# Side-chain changes in a minibinder against a zinc-ribbon domain-containing protein

The binder covers a mostly helical surface of its target, a zinc-ribbon domain-containing protein from Bifidobacteriaceae. A hydrophobic patch lies at the centre, bordered by glutamates, serines and a short polar loop. Every structure and every shift in binding described here is computed rather than measured.

Target sequence: MPSVDSDIVCPGCGAPLSASSKQCPYCGRPVVLTSLNFKQVRRATYKDSARFLDKYQEVLKDSPNDPKVLASLGYVLFDRGQYQEATENLEKAVENGSNDSDVLFHIALSRFKSQKPFKIKLKEAESIMATLDSAIEMNPHPQYLCAKAILIKRLFEQRYIRYSQSSKEVMEAAKQGGLTDSDSQEMNELLMK

Starting binder, 63 residues: MDKQIAILKFLVDLYNRKRKTGKVSDAIIRRLRELSSELYSSGYIIRVRFTKDGKAELEVRKQ

The two are predicted to dock like this:
Amino acid sequence: MPSVDSDIVCPGCGAPLSASSKQCPYCGRPVVLTSLNFKQVRRATYKDSARFLDKYQEVLKDSPNDPKVLASLGYVLFDRGQYQEATENLEKAVENGSNDSDVLFHIALSRFKSQKPFKIKLKEAESIMATLDSAIEMNPHPQYLCAKAILIKRLFEQRYIRYSQSSKEVMEAAKQGGLTDSDSQEMNELLMK
Amino acid sequence: MDKQIAILKFLVDLYNRKRKTGKVSDAIIRRLRELSSELYSSGYIIRVRFTKDGKAELEVRKQ
Repeated sequence: MPSVDSDIVCPGCGAPLSASSKQCPYCGRPVVLTSLNFKQVRRATYKDSARFLDKYQEVLKDSPNDPKVLASLGYVLFDRGQYQEATENLEKAVENGSNDSDVLFHIALSRFKSQKPFKIKLKEAESIMATLDSAIEMNPHPQYLCAKAILIKRLFEQRYIRYSQSSKEVMEAAKQGGLTDSDSQEMNELLMK
Repeated sequence: MDKQIAILKFLVDLYNRKRKTGKVSDAIIRRLRELSSELYSSGYIIRVRFTKDGKAELEVRKQ
């Protein structure tokens, strides 16, 4: 049988869904964006983000601390550029039980994106890097390493502040881990603006 | 276990950031205590300690 693994799986009942699905046709629950990597979050939410936002907020009225729904809302908010709200929901997901490295990764990125880099004080920069390091410790994903390399450049090297690793060292590790040019370009577009 | 340690490191940092603004939730305290207890029961030497002034610190225990 052909797999529908390229589509989203309903977290409520396990049914296969298309990437454009907003509601599970089998159990009726809103589609929850859990366990998606960075690319899948951007693809899944870009065209339909307002509908996902409304649905997750409605689900949270009945289950206000569900870590999977909180994370999914955070991913949608991140994709919409609402970085402060993304941070709040993603942090709440971890407080309430999330063990997902992608949640920590998006917390680090949303905290970085929520303000201009020159306004990020050293202690906050170190906290952002520590969050990203926790994600890498859980899952040493090439995309996480790529983001780390860029943040070392933006938060430390360009500001003439010493850091324990160079951006170049970390980017090389990302490439050795399988980082593609497409992945690198996407991360640069996100983090270098 | 590495996942639990990484999450614990994150939660300690989050707790200390939120204590400065008074926004510490009961959920984060509960989860800090649960993870610390799970690691200790599993023989890990890493624990969360709360200082006199209310900060959270990771403590390495030698046992």

The binder's first helix lays I7, F10 and L11 against target V94, with F10 also reaching L104, I107 and T131. Binder K9, R17 and K18 form salt bridges with target E137, E91 and E95, respectively. From the second helix, R31 meets the target loop G97–N99. Each mutant is compared with the reference, the best design so far, which is initially this starting binder.

## L14->K/K18->N/A27->Y/R31->H

These changes yield a far looser predicted binder. K14 forms salt bridges with target E91 and E95, and Y27 still rests against E95, but N18 and H31 lose their hold on the target. Binder I7 also leaves target L104 and M138. The new charge pairs apparently cannot offset these losses, although no single change is isolated.

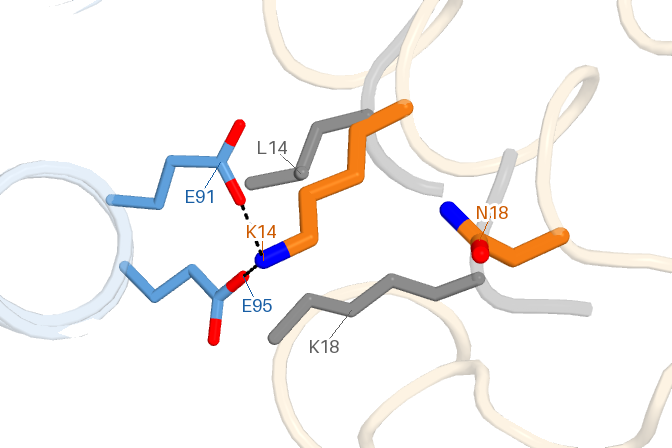
L14->K/K18->N beside target E91 and E95, with old side chains gray, new ones orange and target residues blue. Only one of the repeated predictions is pictured each time, with dashes for its possible hydrogen bonds; only those that persist from model to model count as bonds in the text.

## L11->R/K20->W

Here L11->R/K20->W sharply lowers predicted binding. Position 20 has no lasting contact before or after. R11 trades packing against target V94 for hydrogen bonds to N99 and the S98 backbone, while binder R31 loses G97 and S98. The arginines may be competing for the same loop.

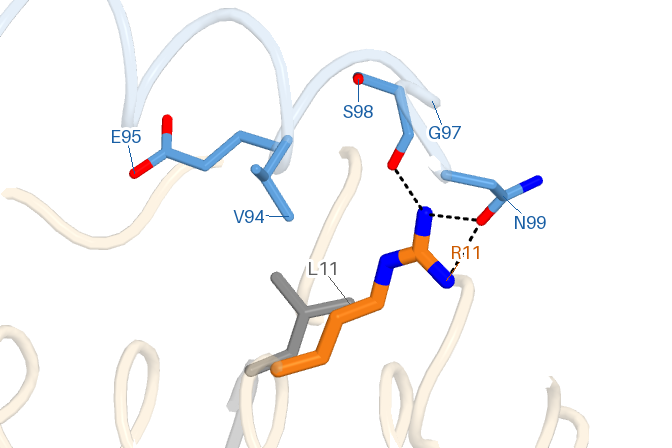
L11->R near target V94, S98 and N99.

## I7->W/K20->E

With I7->W/K20->E, the binder is expected to engage the target less readily. W7 keeps the isoleucine's partners and adds target S98, while E20 stays off the interface. However, binder A6, L11 and L14 lose target M138, V94 and E95, respectively, suggesting that the bulky indole disturbs the seating of the first helix.

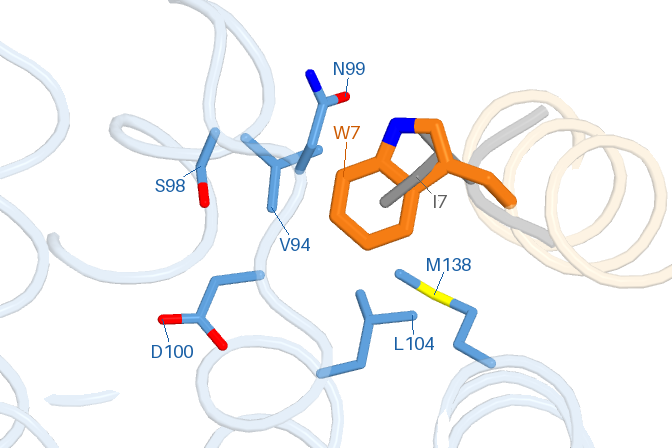
I7->W among target V94, S98, N99, L104 and M138.

## L11->I/I28->T

With L11->I/I28->T in place, modelled binding is about the same. I11 preserves the hydrophobic contact with target V94, and T28, in the second helix, replaces packing against E95 with a hydrogen bond. The changes are not carried forward.

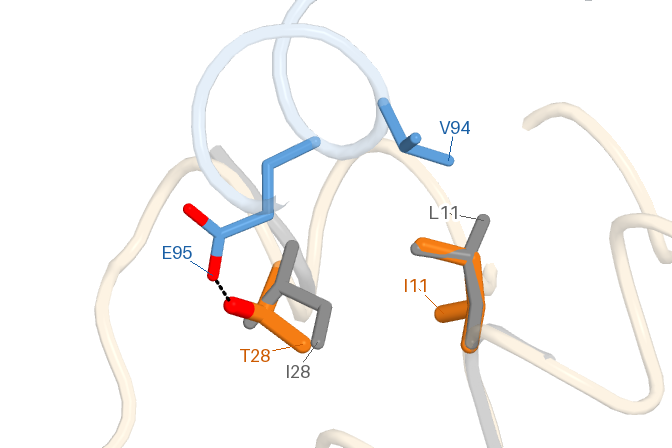
L11->I/I28->T beside target V94 and E95.

## D2->M/K3->D/L11->R/K20->W

This combination yields a looser predicted binder. M2 still only grazes target E137, and D3 retains M138. R11 again bonds to the target loop, this time keeping V94, while binder R31 loses G97 and I7 loses M138. The penalty is smaller than for L11->R/K20->W alone, so the N-terminal pair may partly compensate.

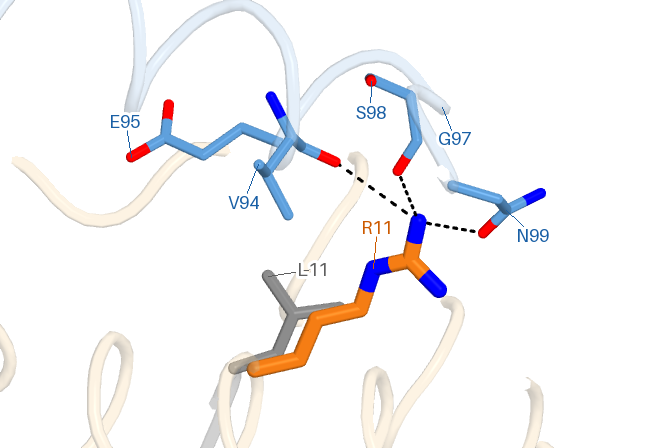
L11->R with target V94, G97, S98 and N99.

## K18->N/S25->K

Here K18->N/S25->K keeps predicted binding roughly steady, and the reference stands. N18 gives up the salt bridge to target E95, but K25 forms one from the binder's loop. One lysine plausibly substitutes for the other.

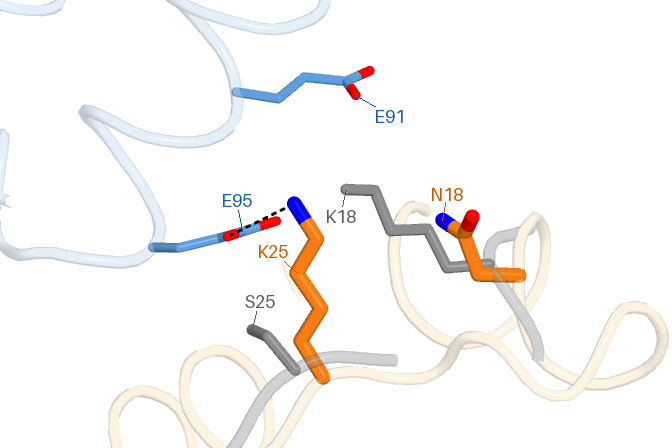
K18->N/S25->K near target E91 and E95.

## A27->V/R31->H

Carrying A27->V/R31->H, the binder is predicted to bind less readily. V27 merely brushes target E95 and N96. H31 bonds to the E95 backbone but abandons the arginine's contacts with V94 and G97–N99, and binder S25 loses its bond to E95. Histidine may be too short to reach the loop, though the valine could share responsibility.

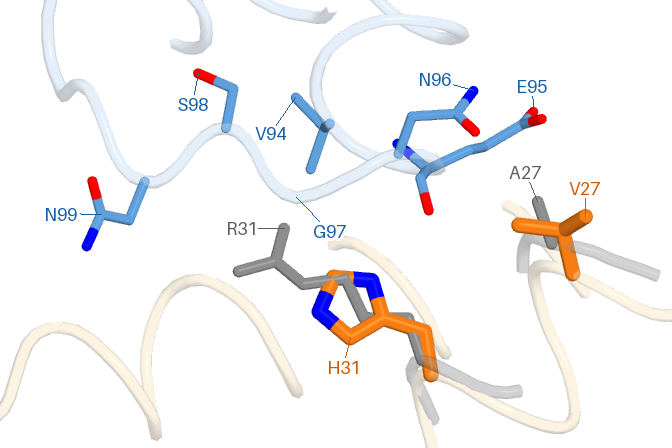
A27->V/R31->H beside target residues V94 through N99.

## M1->S/A6->V/K20->E/R31->Y

With these changes in place, computed binding is much the same, and none is retained. V6 packs against target S134, E137 and M138 without alanine's backbone hydrogen bond. S1 stays clear of the target, and E20 just grazes K123. Y31 loses the arginine's hydrogen bonds yet still lies against G97, hinting that packing on the loop can suffice.

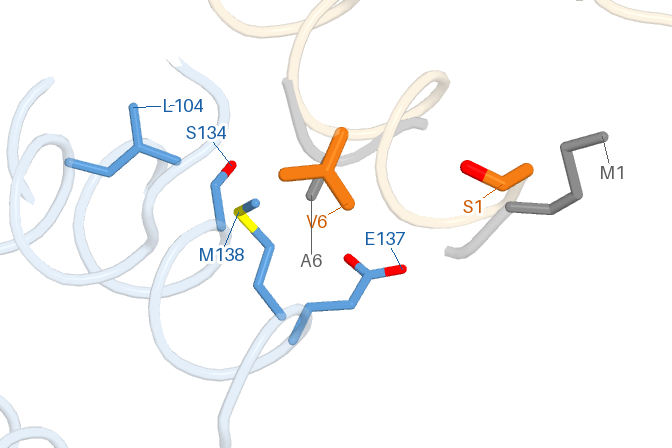
M1->S/A6->V with target L104, S134, E137 and M138.

## A6->S/R17->H

A6->S/R17->H yields a binder predicted to be roughly equivalent to the reference, which stays. S6 hydrogen bonds to target E137, while H17 loses the salt bridge to E91 and the bond to S127. Removing the arginine also takes a positive charge away from target R111, which may balance the loss.

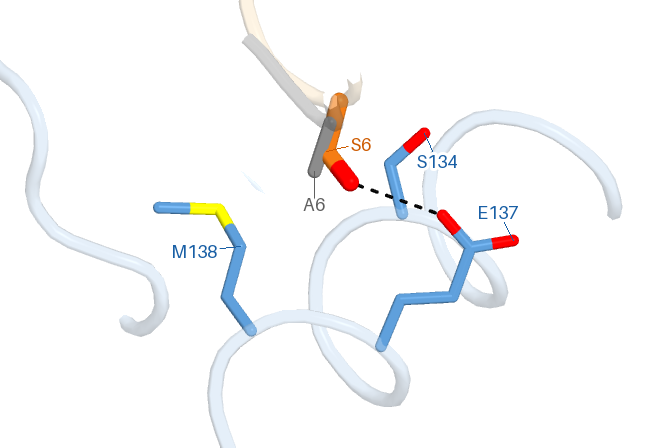
A6->S beside target S134, E137 and M138.

## F10->Y/K20->E/I28->A/R31->Y

Here the changes leave modelled binding about level and are not adopted. Y10 occupies the same patch as phenylalanine, and A28 still touches target E95. Y31 lies against V94 and G97 and bonds to the loop backbone, perhaps making up for packing lost at binder L11, L14 and A27.

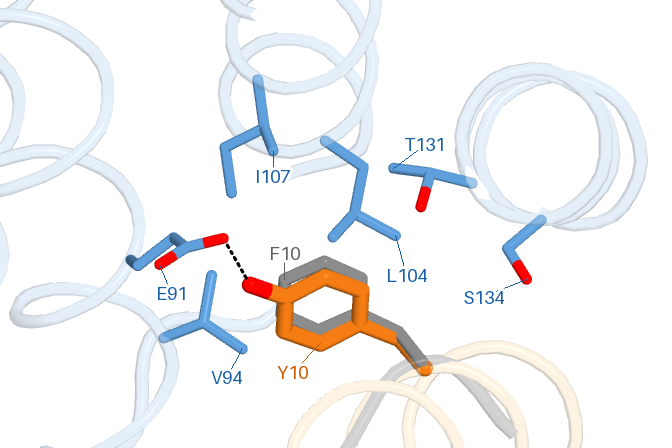
F10->Y among target V94, L104, I107 and T131.

## K9->R/S36->K

With K9->R/S36->K, the binder is predicted to bind more readily and becomes the reference. The contacts do not explain the gain: R9 loses the salt bridge to target E137 and only skims S134, while position 36 in the second helix stays off the interface. Added positive charge might suit this acidic site, but neither change is tested alone.

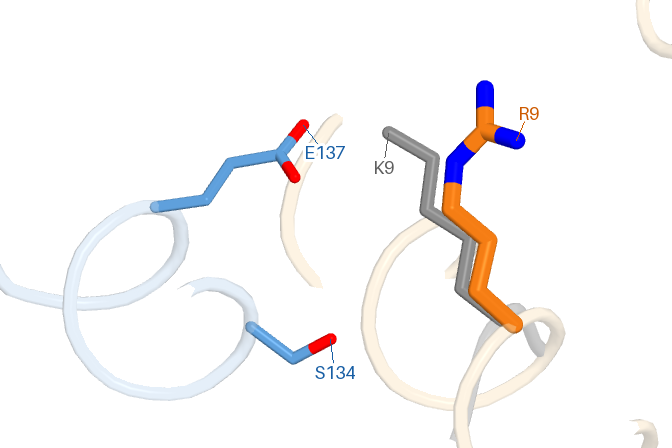
K9->R near target S134 and E137.

## F10->Y/L11->D/D13->H/S25->D

With this set in place, the binder is expected to bind far worse. It cannot be placed reliably on the target, so its new contacts are unknown. In the reference geometry, D11 would put a charge against hydrophobic target V94, and D25 would face the like charge of E95. Either could be costly.

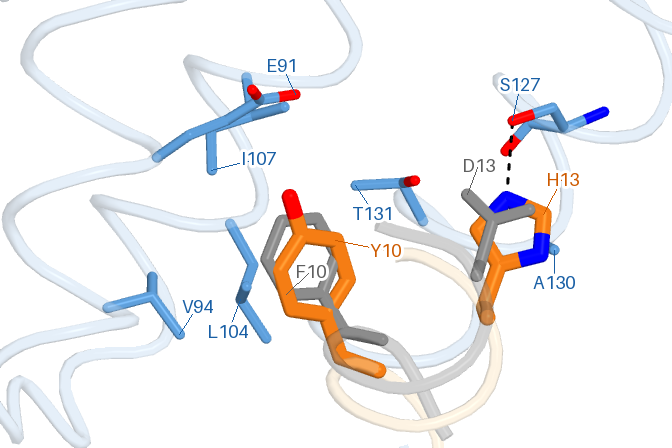
F10->Y/D13->H with target V94, L104, I107, S127 and T131.

## L11->H/D13->H/L14->S/R31->Q

These changes yield a much looser predicted binder. H11 still touches target V94, and H13 keeps the bond to S127 while adding A130. However, S14 no longer reaches E91 or E95, and Q31 loses the reference's contacts with E95, G97 and N99. Shortening these two side chains probably loosens both helices, though the histidines may contribute.

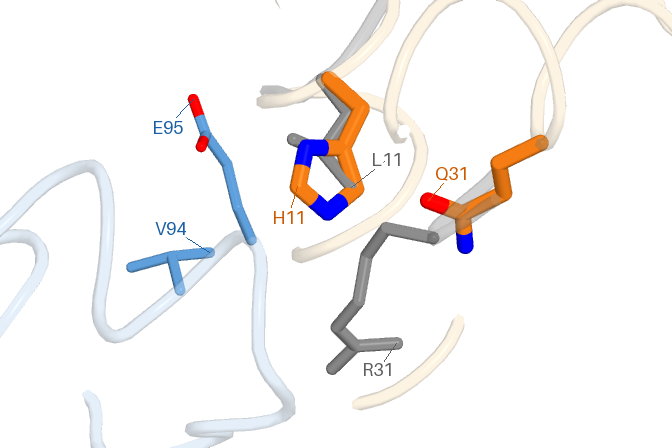
L11->H/R31->Q near target V94 and E95, with the old binder superimposed on the new pose.

## I7->L/R31->Y

Here I7->L/R31->Y lowers predicted binding. L7 exchanges target V94, L104 and M138 for N99, Y31 finds no stable partner, and binder L11 leaves V94. Earlier mutants tolerate Y31, so the leucine's different branching, or its combination with tyrosine, is the likelier cause.

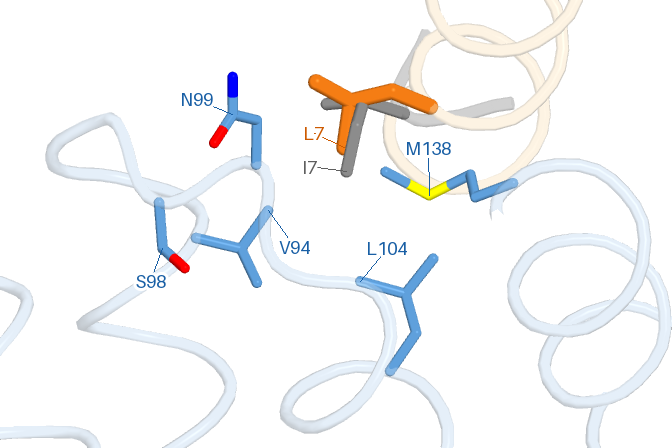
I7->L among target V94, N99, L104 and M138.

## A6->I/D13->E/L32->I/S41->A

So modified, the binder is predicted to bind more readily and becomes the reference. I6 loses the backbone bond to target S134 but packs against E137 as well as S134 and M138. E13 keeps the bond to S127, while I32 and A41 lie off the interface in the second helix. Fuller packing at position 6 is a possible explanation, but the gain belongs to the group.

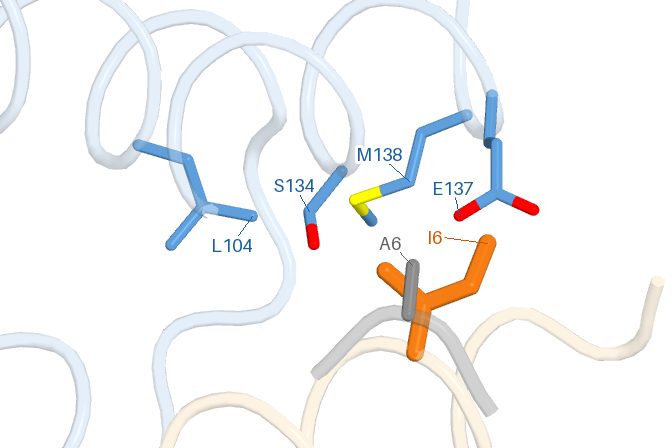
A6->I beside target L104, S134, E137 and M138.

## I7->L/I28->L

With I7->L/I28->L in place, computed binding is about the same, and the reference is kept. L7 loses target V94 but holds N99 and M138, L28 remains against E95, and binder R31 loses its bond to N99. Retaining M138 may help explain why leucine is tolerated in this setting.

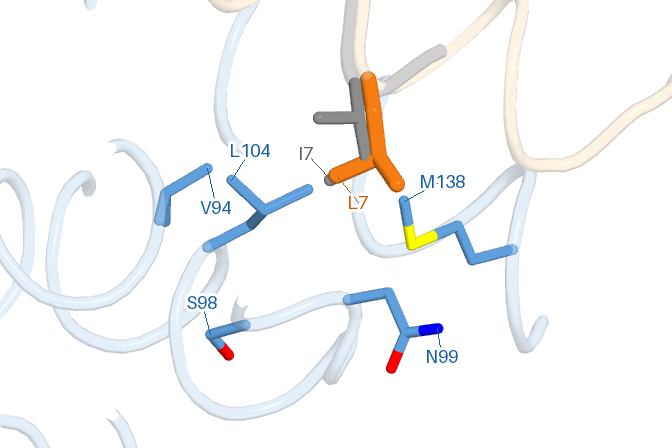
I7->L with target V94, N99 and M138.

## The final design and what the target favors

The best design carries A6->I/K9->R/D13->E/L32->I/S36->K/S41->A. It is predicted to bind better than the starting binder, with a confidently modelled interface.

Final sequence: MDKQIIILRFLVELYNRKRKTGKVSDAIIRRIRELKSELYASGYIIRVRFTKDGKAELEVRKQ

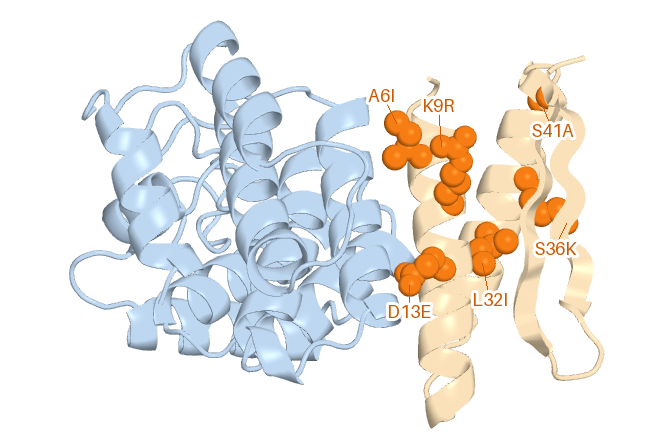
The final complex, with the target pale blue, the binder pale orange and side chains that differ from the start as orange spheres.

The predictions favor a hydrophobic face on the binder's first helix, set against target V94, L104, I107 and M138. Position 6 accepts several side chains, with isoleucine in the best design. Position 7 suits isoleucine, with leucine tolerated in only one setting. Position 10 takes phenylalanine or tyrosine, and position 11 leucine or isoleucine. Leucine is the safest choice at 14, against target E91 and E95.

Around this core, the favored design places basic residues at binder positions 9, 17 and 18 opposite target glutamates, and glutamate at 13 bonded to target S127. Individual salt bridges appear dispensable or replaceable. Binder position 31 favors a side chain that reaches the target loop, usually arginine and sometimes tyrosine: every mutant that loses its contact with G97 is predicted to bind worse.

The predictions argue against tryptophan at binder position 7, charged or polar residues at 11 and 14, and histidine or glutamine at 31. Because these occur only alongside other changes, each warning remains an inference.